Designing a minibinder for a B3-like DNA-binding domain

A surface that mixes aromatic rings, charged side chains and exposed backbone poses a chemical problem. A binder has to cover the nonpolar parts while giving a partner to any polar group that it cuts off from water. Our target, the C-terminal B3-like DNA-binding domain of an NgoFVII-type restriction endonuclease protein from Bacillaceae, offers such a surface, built mostly from loops and strands.

Target sequence: MPRSGQYFDVELKRAHLNWGTEGASRSVYRRNEYEVYIPISMDNARRYTIRPGELFHCTSADGFFHGPLKATGSQGKLLEYGKNFHKEGDLRALGYWLKDRHNAREGDIVRVEFTGENSILLQFLRA

Starting binder, 89 residues: QNLFSDEEYFELFFSLLPDPDEFDFDDEDEEAIKKLKEHHKKNVEKYKDKFTPEQIEDFLEVANSYPENQKKYLEYLIKLLEELLKEKQ

Structure prediction before any mutation:
């Protein structure tokens, strides 16, 4: 499916916002509280053919977040689709945007809009 | 001392441990299961010297928390990680 002009919405869940600090094993190996991710559903990864390691020129609509957004992880029957977005080289950048700029909570929405074949505009939408 | 870069750890975690709600594997598709096992073996072997025992335990705890009908696709990964943990203790 062509990308440009299309978008999908991601409902933020507790796991997405607290990946770095929550879980039984995190009492032994705790990561930084700003390490968050934006999941890519299987349906959207397939629909837009989002591949593991694919990079997107990315900005947020409020101008806070900018830089390369990376689709990372693997999902799909042949492990052919990317699974999660984060900023290439900086696992905390999305956390600063969502937590410090927006005080994001479970249930809030991130809109992922393709502004070109390899470019994304992120929007935060309070639920 | 953590021998993984943060990005390497993140990518590996989400390459090995799929979302249980989006776990799209047909239990009768032997070729897909074979590819999954090869994927697990490659990644564990590639990074085996970077794992600490605590990181291996983290991966094992998550893998063992999957619903029983999905855990069969992770059985080989669990075995690989348990063997690696033994080697590091």
């Amino acid at each position: 499916m062509p990308r440009s002009g299309q978008y999908f919405d991601v409902e933020l869940k507790r796991a997405h916002l607290n990946w770095g600090t929550e879980g039984a094993s995190r009492s032994v190996y705790r990561r930084n509280e700003y390490e968050v991710y934006i999941p890519i559903s299987m349906d959207n990864a397939r629909r837009y053919t989002i591949r593991p390691g694919e990079l997107f020129h990315c900005t947020s609509a409020d101008g806070f977040f900018h830089g390369p957004l990376k689709a990372t992880g693997s999902q799909g029957k042949l492990l052919e689709y990317g699974k999660n977005f984060h900023k290439e080289g900086d696992l905390r950048a999305l956390g600063y945007w969502l937590k410090d700029r927006h005080n994001a909570r479970e249930g809030d929405i991130v809109r992922v809009e393709f502004t070109g074949e390899n470019s994304i505009l992120l929007q935060f939408l309070r639920a | 001392q953590n021998l993984f870069s943060d990005e390497e750890y993140f990518e590996l975690f989400f390459s090995l441990l799929p979302d249980p709600d989006e776990f799209d594997f047909d239990d009768e598709d032997e070729e897909a299961i074979k590819k999954l096992k090869e994927h697990h073996k490659k990644n564990v072997e590639k990074y085996k010297d970077k794992f600490t025992p605590e990181q291996i335990e983290d991966f094992l705890e998550v893998a063992n928390s999957y619903p029983e009908n999905q855990k069969k696709y992770l059985e080989y990964l669990i075995k690989l990680l348990e063997e690696l943990l033994k080697e590091k203790q």

All structures and outcomes here are computed, not measured, and each effect comes from comparing predicted interfaces.

At the start, the binder's first helix lays Phe10, Phe13 and Phe14 against the target's Trp19, with Glu7 and Glu11 pairing with target Lys70. The following loop and second helix reach target Lys77 and Leu79, and the third helix meets target Val28. Every substitution is in the binder, and each trial is compared with the best design so far, called the reference.

Trial 1 makes S15K, and the variant is predicted to bind better. Ser15, in the first helix, only grazes the target's Gly73 and Ser74, whereas lysine rests against Gly73. Its longer aliphatic stem probably covers surface that serine cannot reach. This variant becomes the reference.

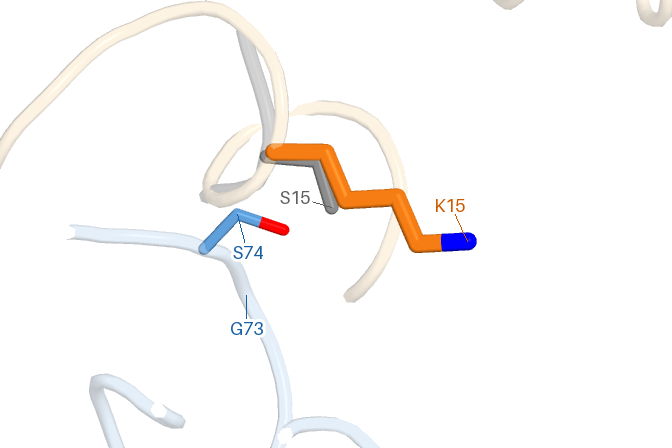
S15K beside target Gly73 and Ser74, with the old side chain in gray, the new one in orange and target residues in blue. Here and below, any dashes link polar atoms that lie close in one sampled model; the description keeps to bonds found in a majority of the models.

Trial 2 combines F10D and P18D, and the predicted effect is strongly negative. Binder Phe10 normally nestles among the target's Trp19, Tyr37, Thr72, Asn84, His86 and Leu91, while Pro18, in the loop, just brushes target Lys83. The variant has no reliable placement on the target. Burying a carboxylate in an aromatic pocket is the likelier cause, though the two changes are not separated. Neither is kept.

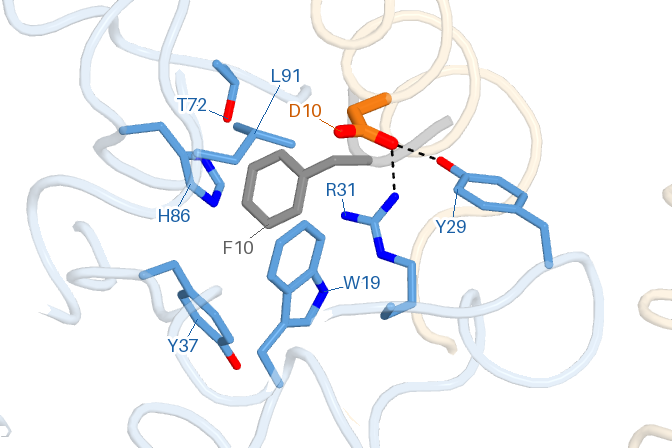
F10D among target residues including Trp19, Tyr37, His86 and Leu91.

Trial 3 pairs F14H with D58E and scores about level with the reference, which stays. Binder Phe14 touches the target's Trp19, Tyr37 and Lys83. Of these histidine retains only Tyr37, but it adds a hydrogen bond to Asn84 and preserves the backbone bond to Ser74. In the third helix, residue 58 moves its hydrogen bonding from target Ser27 to Ser25. Gains and losses may cancel.

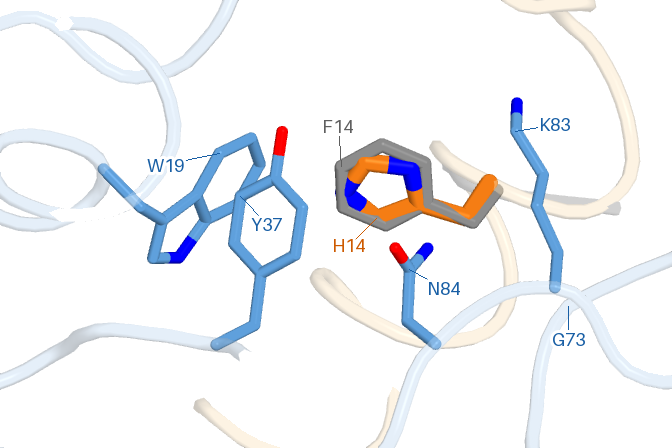
F14H with target Trp19, Tyr37, Lys83 and Asn84.

Trial 4 brings together F10M, F14E and K35A, giving a far poorer predicted binder that is discarded. No convincing complex emerges. Both rings that lie against target Trp19 and Tyr37 are gone, one replaced by a charge. That plausibly matters more than shortening Lys35, which in the second helix only skims target Leu78 and Leu79.

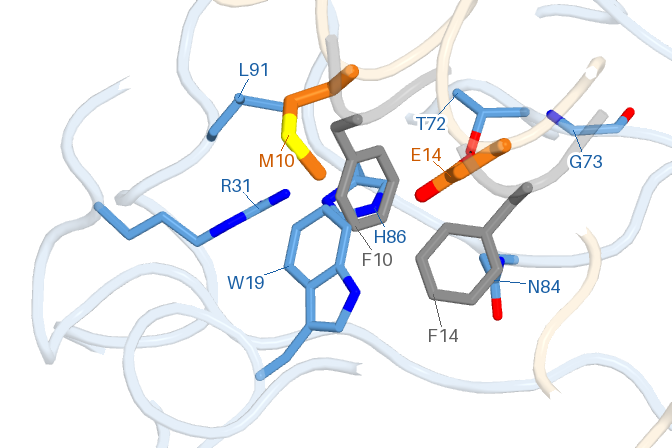
F10M and F14E near target Trp19, Asn84, His86 and Leu91.

Trial 5, with F10M, K15Q and D58R, is predicted to bind much more weakly and is dropped. The model cannot place it with confidence. Methionine is nonpolar but may not fill the pocket as the flat ring of Phe10 does. The substitutions also disturb the residues that meet target Gly73 and Ser27, so the blame cannot be assigned.

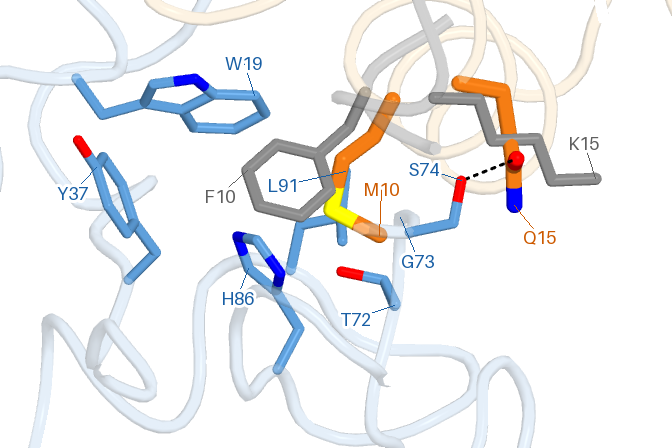
F10M and K15Q with target Trp19, Tyr37, Gly73 and His86.

Trial 6 introduces E7L, Y9M and H39N and scores far below the reference, with no dependable binding geometry. Binder Glu7 hydrogen-bonds to target His86 and the backbone of Gly89, Tyr9 bonds to the backbone of target Ala24, and His39 leans on target Leu79. Leucine and methionine side chains cannot supply those hydrogen bonds, which may explain the loss. The reference stands.

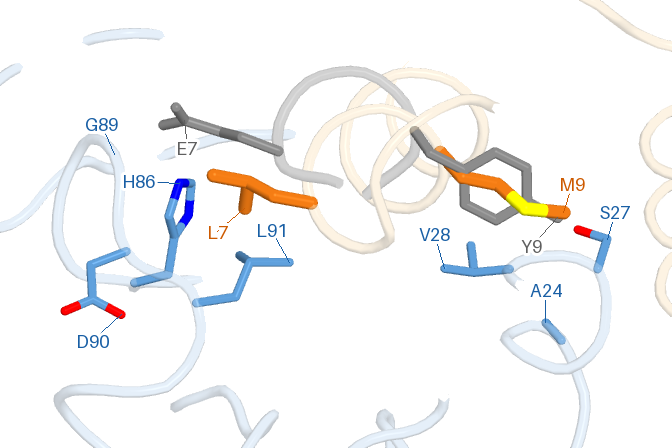
E7L and Y9M, with the variant laid onto the earlier design's pose, near target Ala24, His86 and Gly89.

Trial 7 makes D6F and F10V and is predicted to bind much worse, so both are set aside. Removing Asp6 should relieve a like-charge encounter with target Glu35, yet the binder finds no settled position. Valine is probably too small for the pocket that Phe10 occupies, although the change at 6 could also contribute.

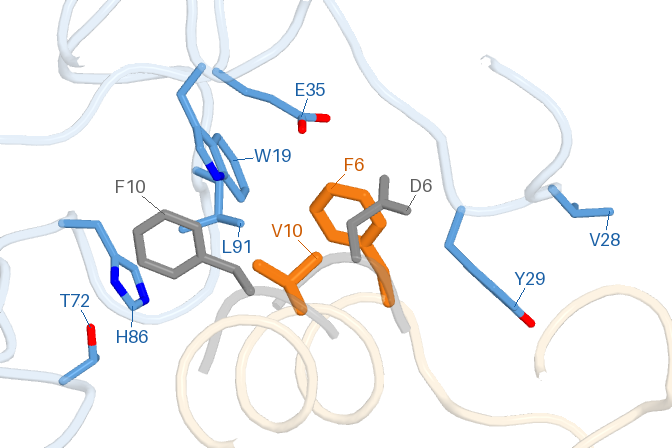
D6F and F10V with target Trp19, Tyr29, Glu35 and Leu91.

Trial 8 combines F13Y and D58E, and the predicted effect is positive. Tyr13 keeps the ring contact with target Trp19 and gives up the one with Ala24. The longer Glu58 leaves target Ser27 to touch Val28 and form a salt bridge with Arg31. Elsewhere, binder Asn2 gains contact with target Tyr29, while Glu11 loses target Thr72. The salt bridge is an attractive explanation, but D58E gave neither that bridge nor a net gain in trial 3, so credit belongs to the pair. Both enter the reference.

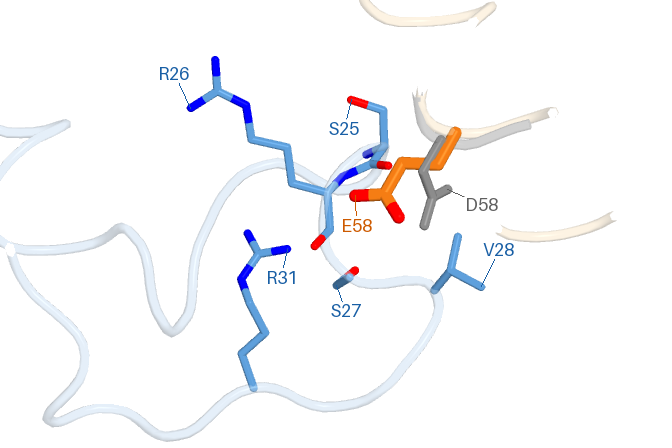
D58E beside target Ser27, Val28 and Arg31.

Trial 9, F14V with E61R, is a much poorer predicted binder and is not retained. Its position on the target is uncertain. Binder Glu61 has no steady partner, so suspicion falls on residue 14. Short, branched valine suits a helix poorly and may fail to reach target Trp19 and Tyr37.

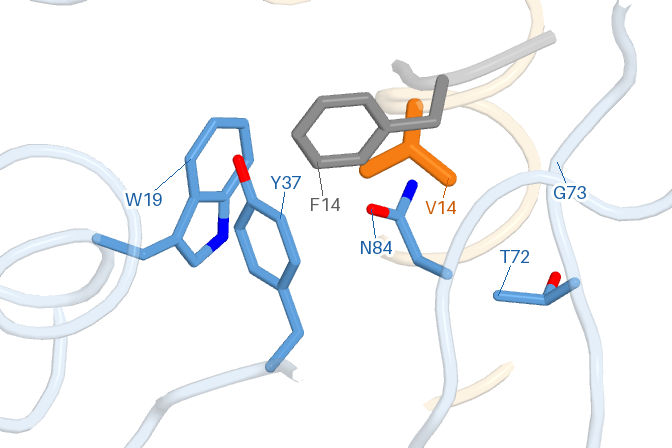
F14V with target Trp19, Tyr37 and Asn84.

Trial 10 makes L17M alone and scores far below the reference, which is unchanged. Leu17, in the loop after the first helix, has no lasting target contact, and Met17 gains a backbone hydrogen bond to target Lys83. However, binder Asn2 loses target Tyr29, Phe10 loses Asn84, and Glu58 loses its bridge to Arg31. One local gain apparently comes at a cost across the interface.

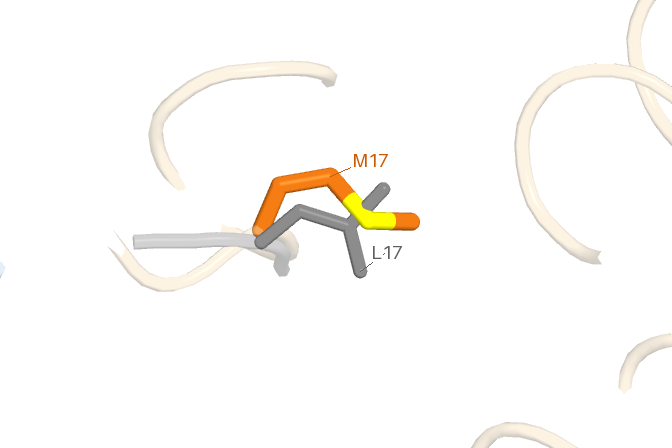
L17M, with no target residue close enough to be drawn.

Trial 11 makes F14M and is predicted to bind more tightly. Methionine preserves the contacts with target Trp19 and Tyr37 and the backbone bond to Ser74, and it adds contact with Asn84. Binder Glu11 now touches target Thr72 and His86, and Phe25 reaches target Leu79, although Glu7 loses its salt bridge to Lys70. A long, flexible, uncharged side chain seems to let the helix seat more closely. Met14 is carried forward.

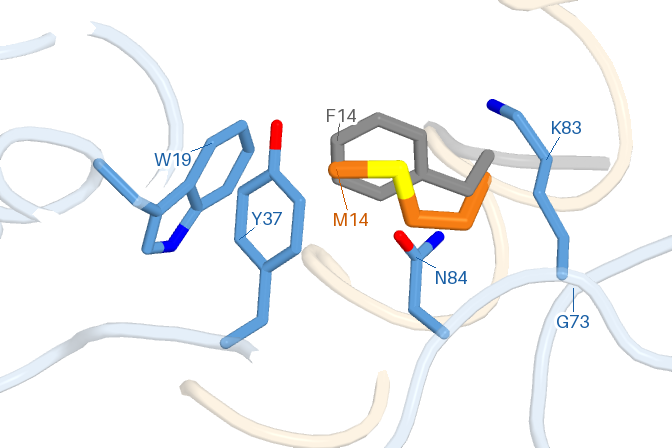
F14M with target Trp19, Tyr37, Lys83 and Asn84.

Trial 12 makes D6L, and the predicted effect is sharply negative, leaving the reference as it is. The model no longer docks the binder with any assurance. Asp6 lies against target Glu35, but in this reference it also forms a salt bridge with target Arg92. Together with trial 7, this suggests that the site prefers a polar residue despite the nearby like charge.

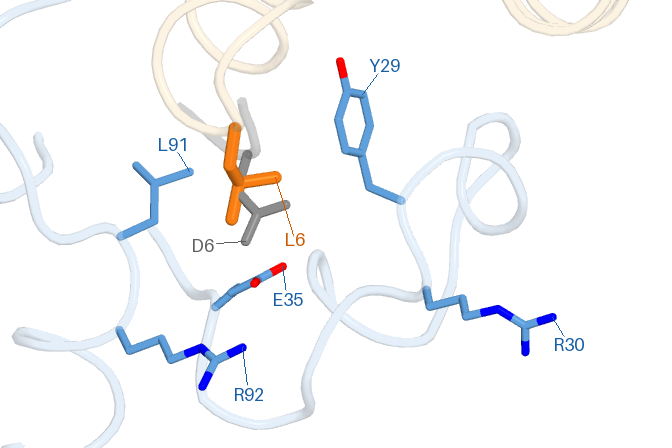
D6L near target Tyr29, Glu35 and Arg92.

Trial 13 makes D27P and is predicted to bind far more weakly, with no trustworthy pose. Binder Asp27 has no steady target partner, so contacts do not explain this. Proline may restrict the loop that approaches target Lys77. Aspartate stays.

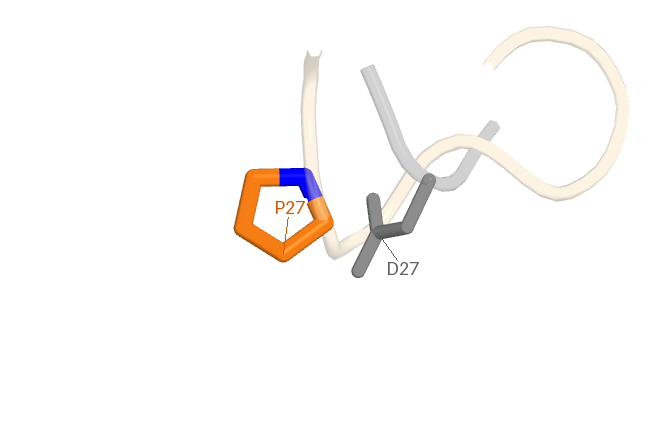
D27P, with the variant laid onto the earlier design's pose and no target residue near enough to be drawn.

Trial 14 combines L17M, K35I and P67S and scores above the reference. Residue 17 now bonds through its backbone to target Lys83 both before and after the change. Ile35 touches target Leu78 as lysine did, but offers a fully nonpolar partner, and residue 67 remains without steady contact. Binder Met14 gains a backbone bond to target Lys83, while Leu36 loses target Leu79 and Glu58 loses Ser25. All three substitutions are kept, and none can be credited alone. L17M was costly in trial 10, so its effect may depend on its company.

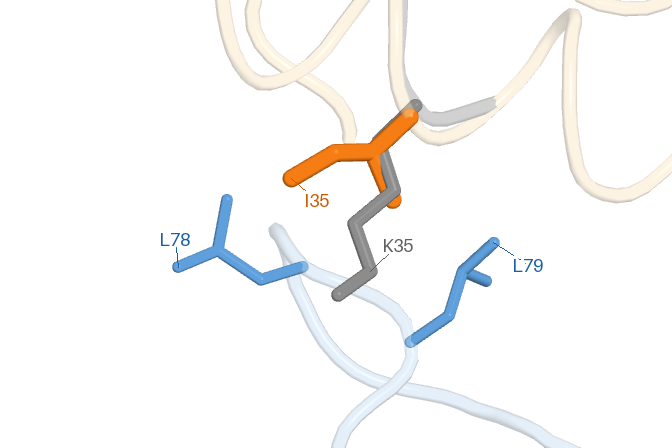
K35I beside target Leu78 and Leu79.

Trial 15 makes P53I, is predicted to bind far worse and is rejected. Neither residue at this third-helix position holds a target contact, yet the binder shifts. Its Asn2 leaves target Tyr29, Asp6 leaves Glu35, and Met14 loses the backbone bond to Ser74. The proline may help position the helices.

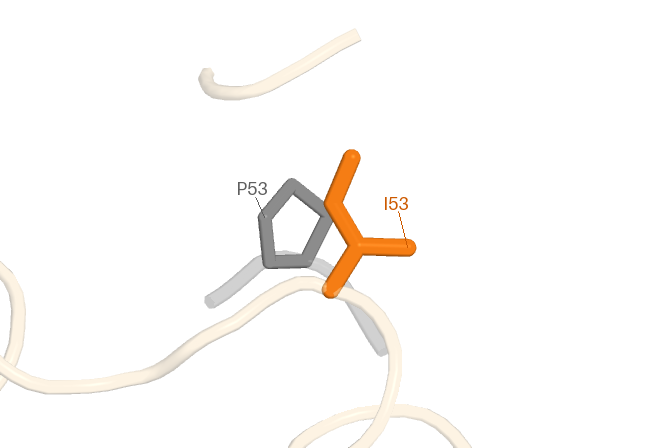
P53I, with no target residue within drawing distance.

Trial 16 pairs E11L with K15A, giving a far poorer predicted binder with no well-defined complex. Binder Glu11 forms a salt bridge with target Lys70 and touches Thr72 and His86. Leucine cannot pair with that charge, and alanine probably surrenders the cover that Lys15 gives target Gly73. Either loss could matter, and neither substitution is kept.

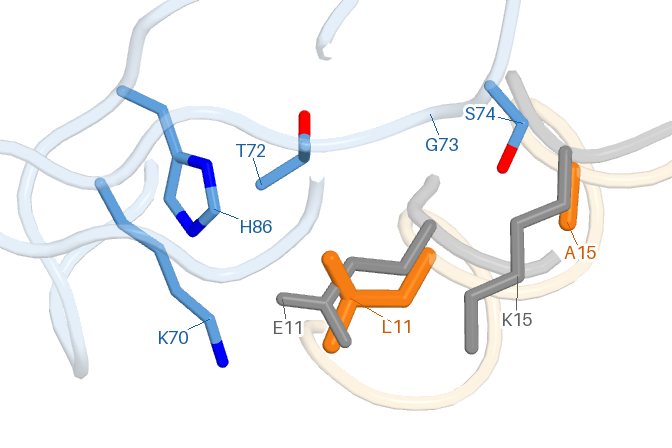
E11L and K15A with target Lys70, Thr72, Gly73 and His86.

Trial 17 makes E28N and scores far below the reference, which stays. Neither loop residue holds a steady target contact. Binder Phe25 even gains contact with target Lys77, and Ile35 and Leu36 with Leu79, so the contacts do not account for the result. Losing negative charge near a lysine-rich target loop is one possibility.

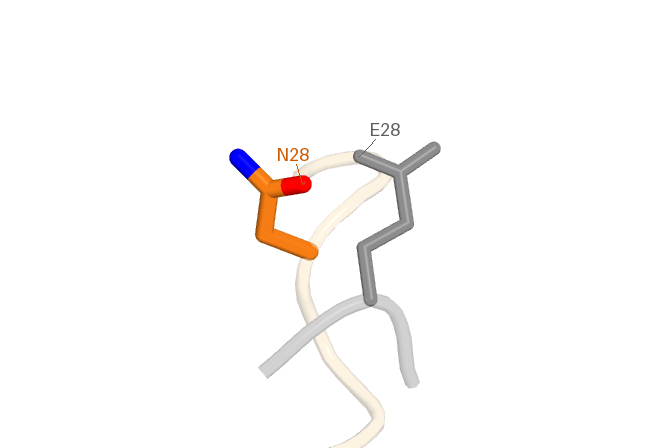
E28N, with the old binder laid onto the new pose and no target residue close enough to be drawn.

The best design overall comes from trial 14 and carries F13Y, F14M, S15K, L17M, K35I, D58E and P67S. It is predicted to bind far better than the start, with a confidently modelled interface.

Final binder: QNLFSDEEYFELYMKLMPDPDEFDFDDEDEEAIKILKEHHKKNVEKYKDKFTPEQIEEFLEVANSYSENQKKYLEYLIKLLEELLKEKQ

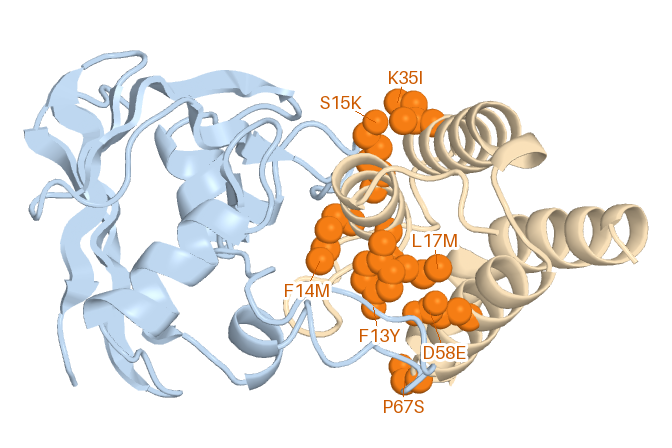
The final complex, with the target in pale blue, the binder in pale orange and side chains that differ from the start as orange spheres.

For this target, the predictions favor a helix that covers Trp19 and Tyr37, with phenylalanine at binder position 10, an aromatic ring at 13 and methionine at 14, whose backbone bonds to target Ser74 and Lys83. Lysine at 15 covers target Gly73. Around this core they favor acidic binder residues: Asp6, Glu7 for target His86, Glu11 for Lys70, Asp26 and Asp29 for Lys77, and Glu58 for Arg31. Binder Ile35 and His39 extend the interface over target Leu78 and Leu79.

The predictions disfavor replacing Phe10, putting a short branched or acidic residue at 14, and exchanging the first helix's interface acids for nonpolar residues, although much of that evidence comes from combined substitutions. They also favor leaving binder Asp27, Glu28 and Pro53 alone, since a residue need not touch the target to matter.